# Designing a minibinder for excinuclease ABC subunit C

A phenylalanine on a helix, with a proline and a tryptophan nearby, marks this binding site on excinuclease ABC subunit C, a DNA repair protein from Sphingomonadaceae.

Target sequence, possibly a single domain: MKRAYLYIMTNKPFGTLYIGMTNTLPARIFQHKNGTGSDFCRKNGLDRLVYIEEYSSPHEAIRREKAMKAWKRRWKTDLIIKANPGWRDLWDDLNA

Starting minibinder, 83 residues: SPDATIDKLKDALIKEGVASKEDAEKMVEKHRPFFKKLLAKGKREMFLQVFFAAAAAVPKNKPAFLKLASKFGVDMKGFLDDD

Computed backbone of the complex, before any changes:
Amino acid sequence: MKRAYLYIMTNKPFGTLYIGMTNTLPARIFQHKNGTGSDFCRKNGLDRLVYIEEYSSPHEAIRREKAMKAWKRRWKTDLIIKANPGWRDLWDDLNA
Amino acid sequence: SPDATIDKLKDALIKEGVASKEDAEKMVEKHRPFFKKLLAKGKREMFLQVFFAAAAAVPKNKPAFLKLASKFGVDMKGFLDDD
């Protein structure tokens, strides 16, 4: 069964946000952290993983990504704060 | 040993024509400490994903890369299309 992940990258608390989705979360975050992911993440130094949502279907993750990209910034930052009030890099949890 | 595991995958990249010897060696040595850390923690699945993510930066042969990754249980098809 394929898993799909919606995730948010940033450079600092309340910083610039990048919303993405992938079925290979560790691989994709590693790319972003090494500057070989999206050009937007590289140009803006977005190397901190601050939010993750897991889905059983890529279709659901795509719908969520599209919806969230249309959200007000405050709604996105509120979502992050609720799940990750310290804006900690969740990458450490993946490789713990 | 972790080094033996890493070197086996490096050699496979070269043998299958996915990367030149020089590119494969450079990539592996850059990331070897992190690869060893993951393997030491028993995080084989994460190690494999990270290894092929690093290798994706220099692929000479995309079909061969995807085939090799799939052989190790890593589906990189959508990964190479991401941007």

Binder helices 2 and 3 cover that phenylalanine, Phe30, along with the target's Pro26 and Trp91, while the binder's C-terminal loop reaches target Arg28. All structures and binding outcomes here come from computation, not measurement.

Mutations always refer to the binder. Each variant is made from the best design so far, the incumbent, and compared with it.

## D82N

Problem: What happens when Asp82 in the C-terminal loop loses its charge?

Solution: D82N is expected to leave affinity about the same and is not kept. The salt bridge to target Arg28 disappears, but binder Asp83 takes it over and also meets target Tyr18 and Ser38. The neighboring acid probably compensates.

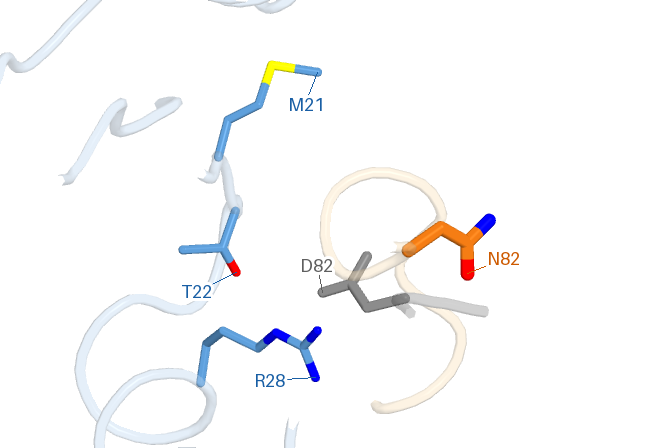
D82N beside target Met21, Thr22 and Arg28, with the old side chain gray, the new one orange and target residues blue. Dashes in these pictures mark polar contacts in a single prediction; the discussion ignores those that don't recur across predictions.

## H31F

Problem: How does phenylalanine compare with His31 in helix 2?

Solution: Predicted affinity hardly moves with H31F, so histidine stays. Both rings rest against target Phe30, and phenylalanine also reaches target Asn34. The extra hydrophobicity apparently adds little.

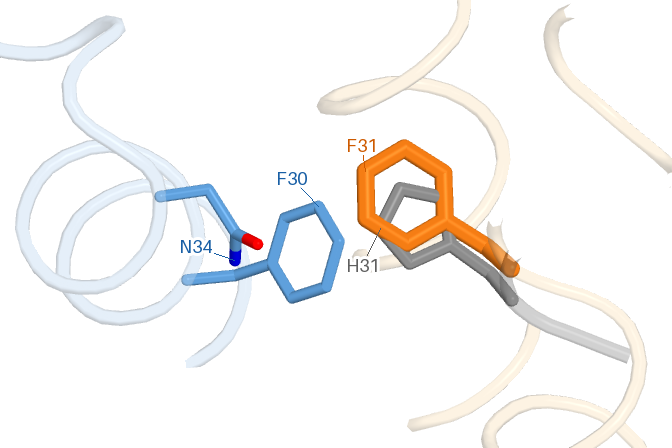
H31F with target Phe30 and Asn34.

## F79N

Problem: What comes of replacing the loop's Phe79 with a small, polar asparagine?

Solution: F79N is expected to enhance affinity, and this variant becomes the incumbent. Phenylalanine lies against target Ala27, Arg28 and Gln31, whereas asparagine has no stable partner at this stage. The contacts do not explain the gain, though a largely polar patch may be a poor home for a bulky ring.

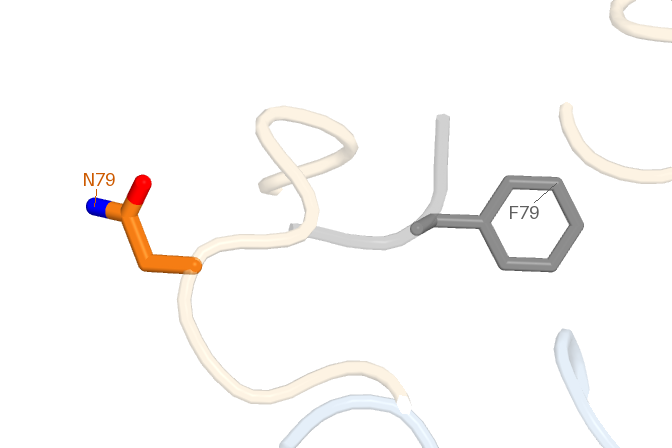
F79N, with the old binder laid onto the new pose.

## A54F/D82R/D83I

Problem: What if Ala54 in helix 3 becomes phenylalanine while the terminal aspartates become arginine and isoleucine?

Solution: A54F/D82R/D83I is expected to reduce affinity sharply and is discarded. No reliable binding arrangement emerges. In the incumbent, Ala54 sits against target Phe30, Asp82 bonds with target Tyr18 and Arg28, and Asp83 pairs with target Lys69. Crowding at Phe30 or repulsion from Arg28 could be responsible, but the effects cannot be separated.

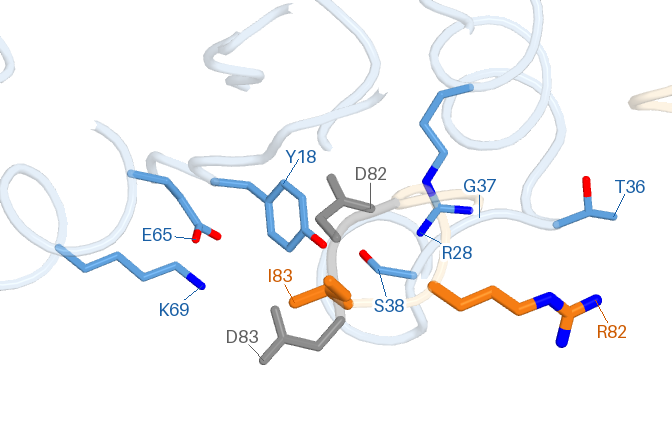
D82R and D83I laid onto the earlier design's pose, near target Tyr18, Arg28, Ser38, Glu65 and Lys69.

## Q49E/L80W/D83E

Problem: How does a glutamate in helix 3 combine with a tryptophan and a longer acid in the C-terminal loop?

Solution: The incumbent stands, as Q49E/L80W/D83E is expected to reduce affinity. Binder Trp80 keeps leucine's contacts, adds target Ala4 and Pro58, and forms a backbone hydrogen bond with target Met21. However, binder Glu83 loses the salt bridge to target Lys69, and binder Glu49 loses glutamine's contact with target Thr24 and its hydrogen bond to the target's Ala27 backbone. These losses, or the cost of partly burying a charge, may outweigh the added packing.

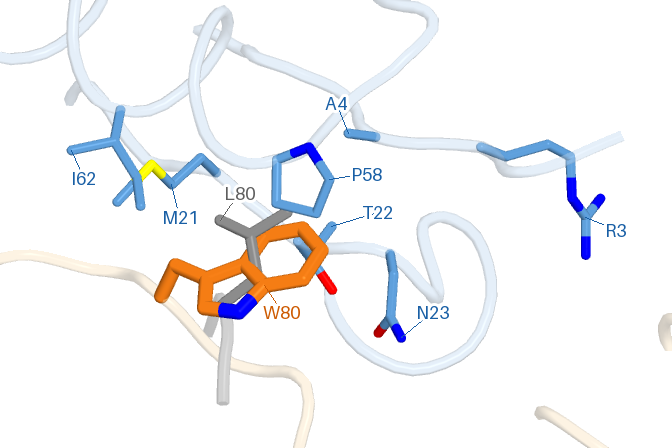
L80W among target Ala4, Met21, Thr22, Asn23 and Pro58.

## L38I

Problem: Does it matter if Leu38 in helix 2 becomes its isomer, isoleucine?

Solution: It does: L38I is expected to reduce affinity and is dropped. Leucine only grazes target Asn95, but with isoleucine that touch goes, as do the Asn95 contacts of binder Lys41 and Lys43. Leucine's shape may help position its neighbors.

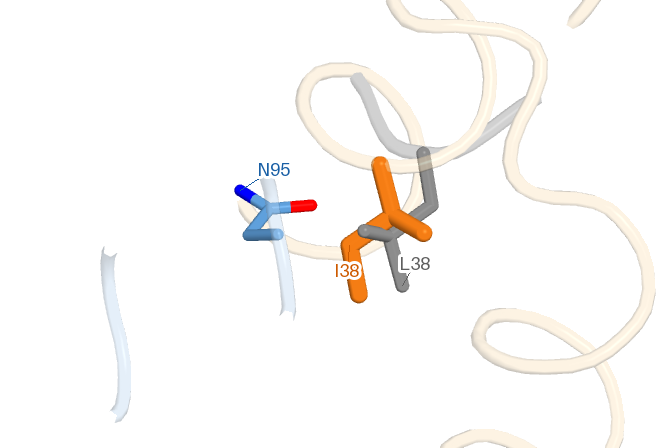
L38I next to target Asn95.

## L38S

Problem: And what does serine do at the same position?

Solution: L38S, too, is expected to reduce affinity, so leucine remains. Serine gains a hydrogen bond to target Asn95, yet binder Phe34 leaves target Phe30, and binder Lys43 no longer nestles against target Asn95 and Ala96. Both replacements suggest that leucine supports the surrounding interface.

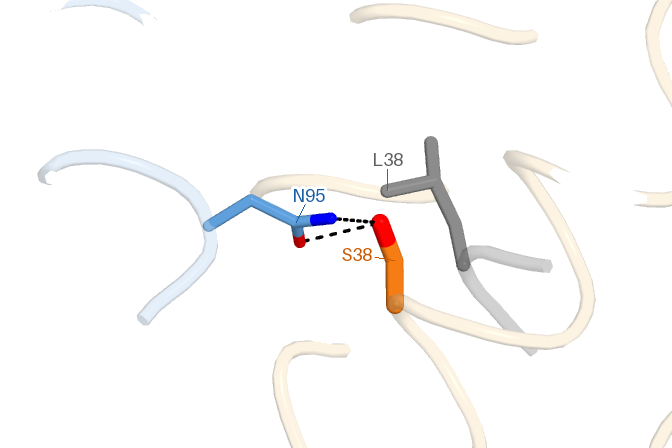
L38S next to target Asn95.

## K43R

Problem: How does arginine fare in place of Lys43, in the loop between helices 2 and 3?

Solution: Although it preserves the charge, K43R is expected to reduce affinity and is not adopted. Lysine lies along target Asn95 and Ala96 and hydrogen-bonds to the latter's backbone. Arginine bonds to the backbone of both but gives up the packing against Asn95, so fit may matter more here than extra hydrogen bonding.

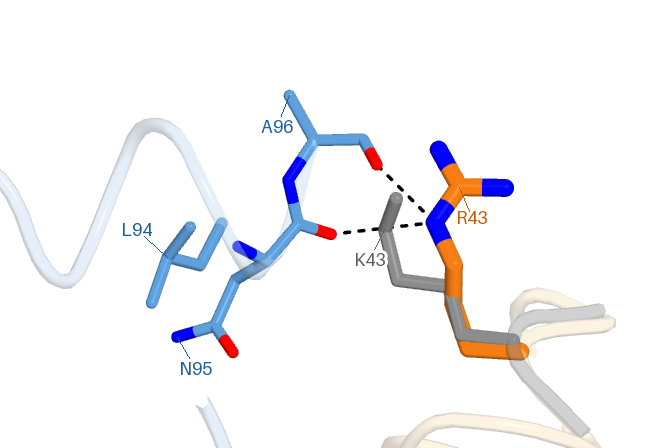
K43R with target Leu94, Asn95 and Ala96.

## H31Y/K41E/M46Q

Problem: What follows from tyrosine and glutamate in helix 2, together with glutamine in helix 3?

Solution: H31Y/K41E/M46Q is expected to reduce affinity greatly, leaving the incumbent in place. Tyrosine retains target Phe30 and adds a hydrogen bond to target Asn34, but glutamate loses lysine's bond to the target's Asn95 backbone. Where binder Met46 fits among target Pro26, Trp91, Leu94 and Asn95, glutamine makes only glancing contact and misses Trp91. A polar amide plausibly suits this mostly hydrophobic patch poorly, though M46Q is not tested alone.

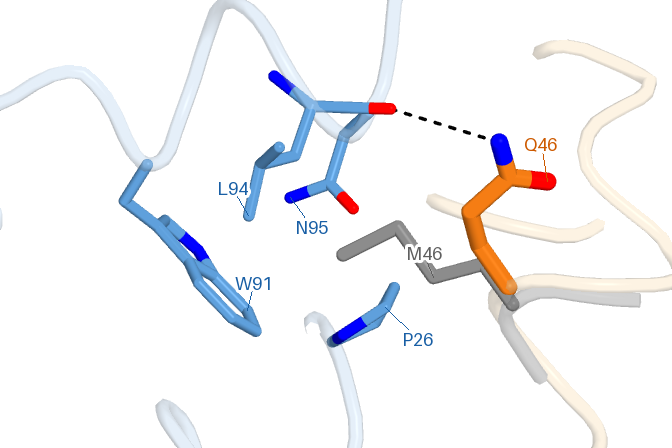
M46Q with target Pro26, Trp91, Leu94 and Asn95.

## F34H

Problem: What is the effect of a smaller, more polar ring in place of Phe34 in helix 2?

Solution: Little change in affinity is expected from F34H, which is not carried forward. Phenylalanine touches target Phe30, Trp91 and Asn95, while histidine keeps only Phe30. Reaching the others from this position appears dispensable.

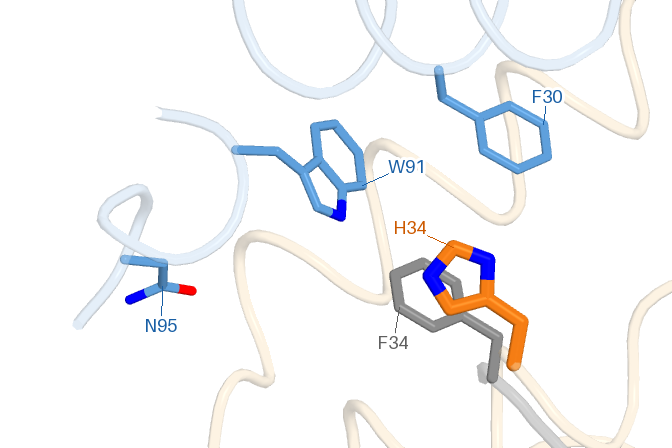
F34H with target Phe30, Trp91 and Asn95.

## Q49E/A53D/A54G

Problem: How does the design respond to two acids and a glycine in helix 3?

Solution: A steep fall in affinity is predicted for Q49E/A53D/A54G, and it is set aside. The variant cannot be placed on the target with confidence. In the incumbent, Gln49 bonds to the target's Ala27 backbone, Ala53 meets target Ala27 and Gln31, and Ala54 meets target Phe30. Burying carboxylates here is probably costly, and glycine may loosen the helix.

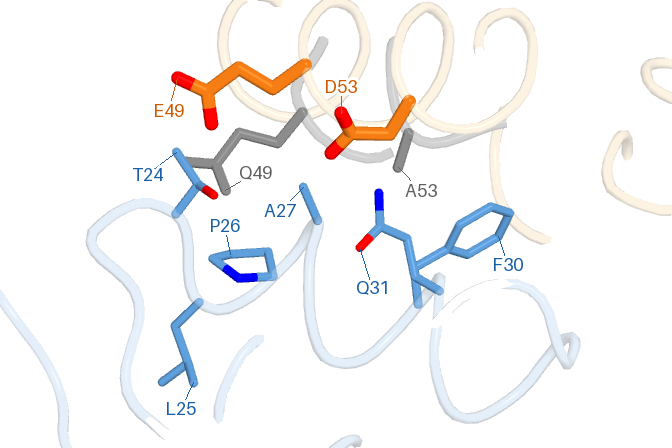
Q49E and A53D with target Thr24, Pro26, Ala27, Phe30 and Gln31.

## F34P/A53V/D82E

Problem: What about proline in helix 2, valine in helix 3 and glutamate near the C-terminus?

Solution: F34P/A53V/D82E is expected to reduce affinity severely and is rejected. With no trustworthy model of the complex, its contacts are unknown. Binder Phe34, which faces target Phe30 and Trp91, tolerates histidine, but proline may distort the helix itself. Valine might also crowd target Ala27, and the longer acid might disturb the pairing with target Arg28.

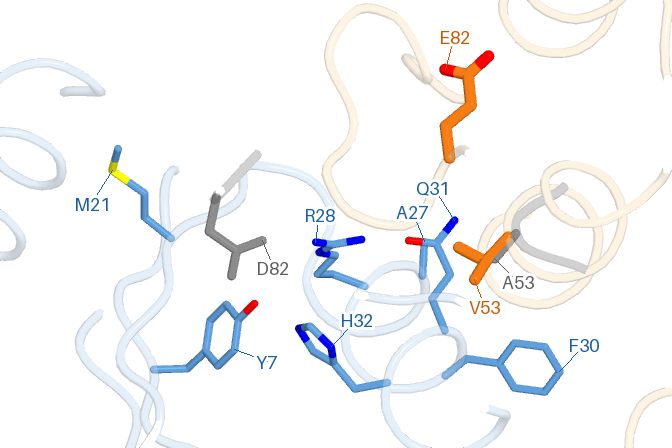
D82E and A53V laid onto the earlier design's pose, near target Ala27, Arg28, Phe30 and Gln31.

## P59M

Problem: What results when Pro59, in the loop after helix 3, becomes methionine?

Solution: P59M is expected to enhance affinity and joins F79N in the incumbent. Neither proline nor methionine holds a contact with the target, but the backbone of binder Asn79 gains a hydrogen bond to target Gln31. The benefit seems indirect, perhaps because removing proline's constraint lets the binder settle differently.

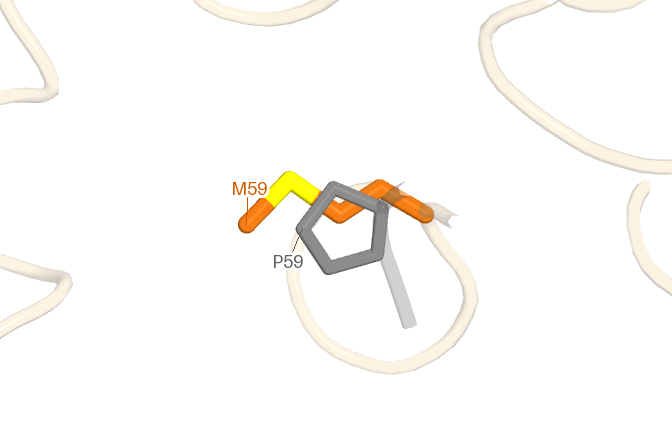
Close-up of P59M.

## D82N with F79N/P59M

Problem: How does neutralizing Asp82 play out in the current incumbent?

Solution: Once again, expected affinity is essentially unchanged by D82N, and aspartate is retained. Here the aspartate rests on target Ser38, with no salt bridge to lose, and asparagine brushes target Gly37, Ser38 and Asp39. This charge seems unnecessary in either background.

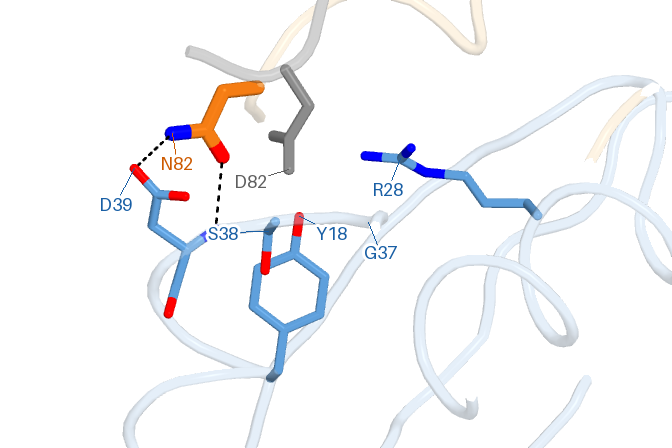
D82N with target Tyr18, Arg28, Gly37, Ser38 and Asp39.

## K37S/A69S/K77E

Problem: What do serines in helices 2 and 4 do alongside a charge reversal in the C-terminal loop?

Solution: Together, K37S/A69S/K77E are expected to enhance affinity, and all are carried forward. None of these positions steadily touches the target before or after. Elsewhere, binder Asp75 gains hydrogen bonds to target Asn23 and Thr24, and binder Asp81 forms a salt bridge with target Arg28. A more negative binder may seat its loop better near that arginine, but no single mutation can be credited.

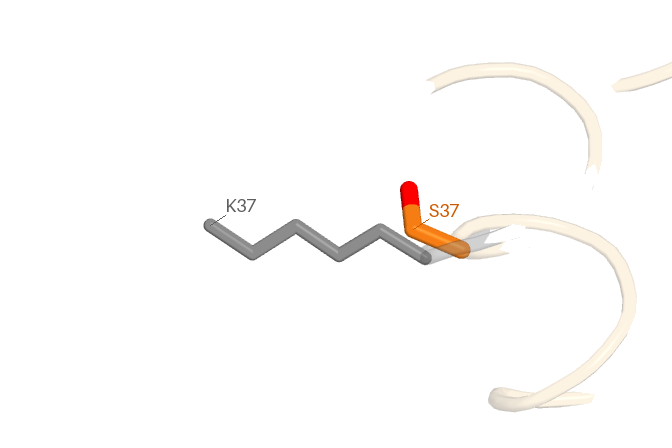
Close-up of K37S.

## A54P/D75T/D83F

Problem: What if helix 3 takes a proline while two loop aspartates become threonine and phenylalanine?

Solution: A54P/D75T/D83F is expected to reduce affinity by a wide margin and is not kept. The binder shifts on the target, although proline still meets target Phe30. Threonine loses aspartate's salt bridge to target Lys2 and hydrogen bonds to target Asn23 and Thr24. Phenylalanine leaves target Ser38 and merely skims target Glu65 and Lys69. Helix strain and lost polar anchoring could both contribute.

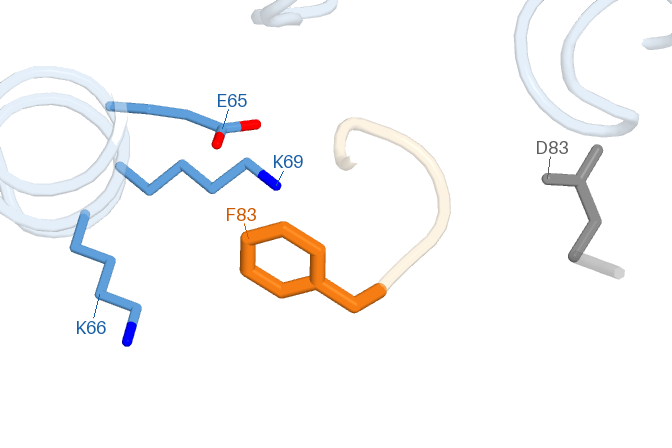
D83F near target Glu65, Lys66 and Lys69, with the old binder laid onto the new pose.

## H31A/N79H/D83E

Problem: How does trimming His31 in helix 2 combine with histidine and glutamate in the C-terminal loop?

Solution: Much lower affinity is expected for H31A/N79H/D83E, so the incumbent holds. Alanine falls short of target Phe30, and glutamate trades target Ser38 for Tyr18. By now the incumbent's Asn79 hydrogen-bonds to target Thr22 and Thr24 and, through its backbone, to target Arg28 and Gln31. Histidine keeps none of this network, which probably accounts for part of the loss.

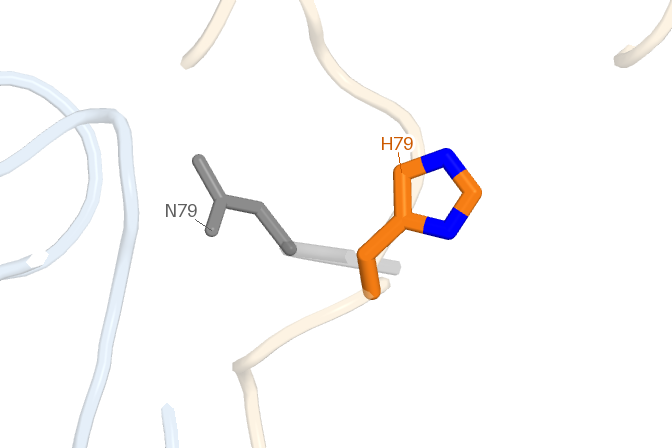
N79H, with the old binder laid onto the new pose.

## The resulting design

The best design carries K37S/P59M/A69S/K77E/F79N. Its interface is modelled with confidence, and its predicted affinity is far above that of the starting design.

Final sequence: SPDATIDKLKDALIKEGVASKEDAEKMVEKHRPFFKSLLAKGKREMFLQVFFAAAAAVMKNKPAFLKLSSKFGVDMEGNLDDD

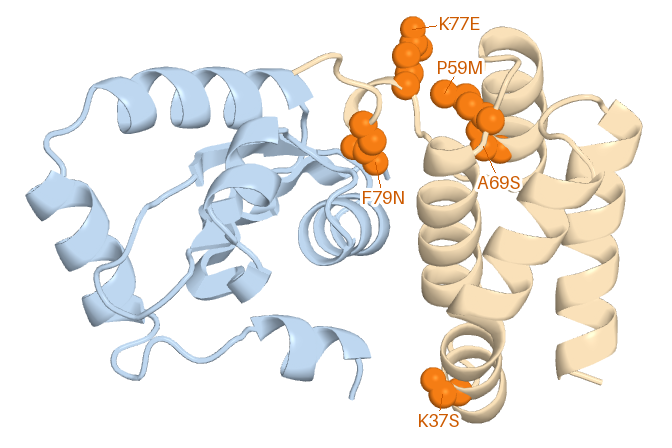
The final complex, with the target pale blue, the binder pale orange and side chains that differ from the start as orange spheres.

## What does this target want from a binder?

The predictions favor a close-fitting cover for target Phe30, with rings at binder positions 31 and 34 and compact Val50, Ala53 and Ala54 on helix 3. They also favor hydrophobic Met46 against target Pro26 and Trp91, and neutral Gln49 at the target's Ala27 backbone, although this evidence comes from combined mutations. At the target's Asn95 and Ala96, the preferred arrangement uses binder Lys41 and Lys43, apparently supported by Leu38.

In the binder's C-terminal loop, the models favor small polar residues: Asp75 for target Lys2 and Asn23, Asn79 for target Thr22 and Thr24, and an acid within reach of target Arg28. Mutations outside the interface can accompany better bonding in this loop.

The predictions disfavor replacing binder Leu38 or Lys43, even with close relatives. They also argue against combinations that put proline in the contact helices, acids on the binding face of helix 3, or bulk in place of its closely packed alanines.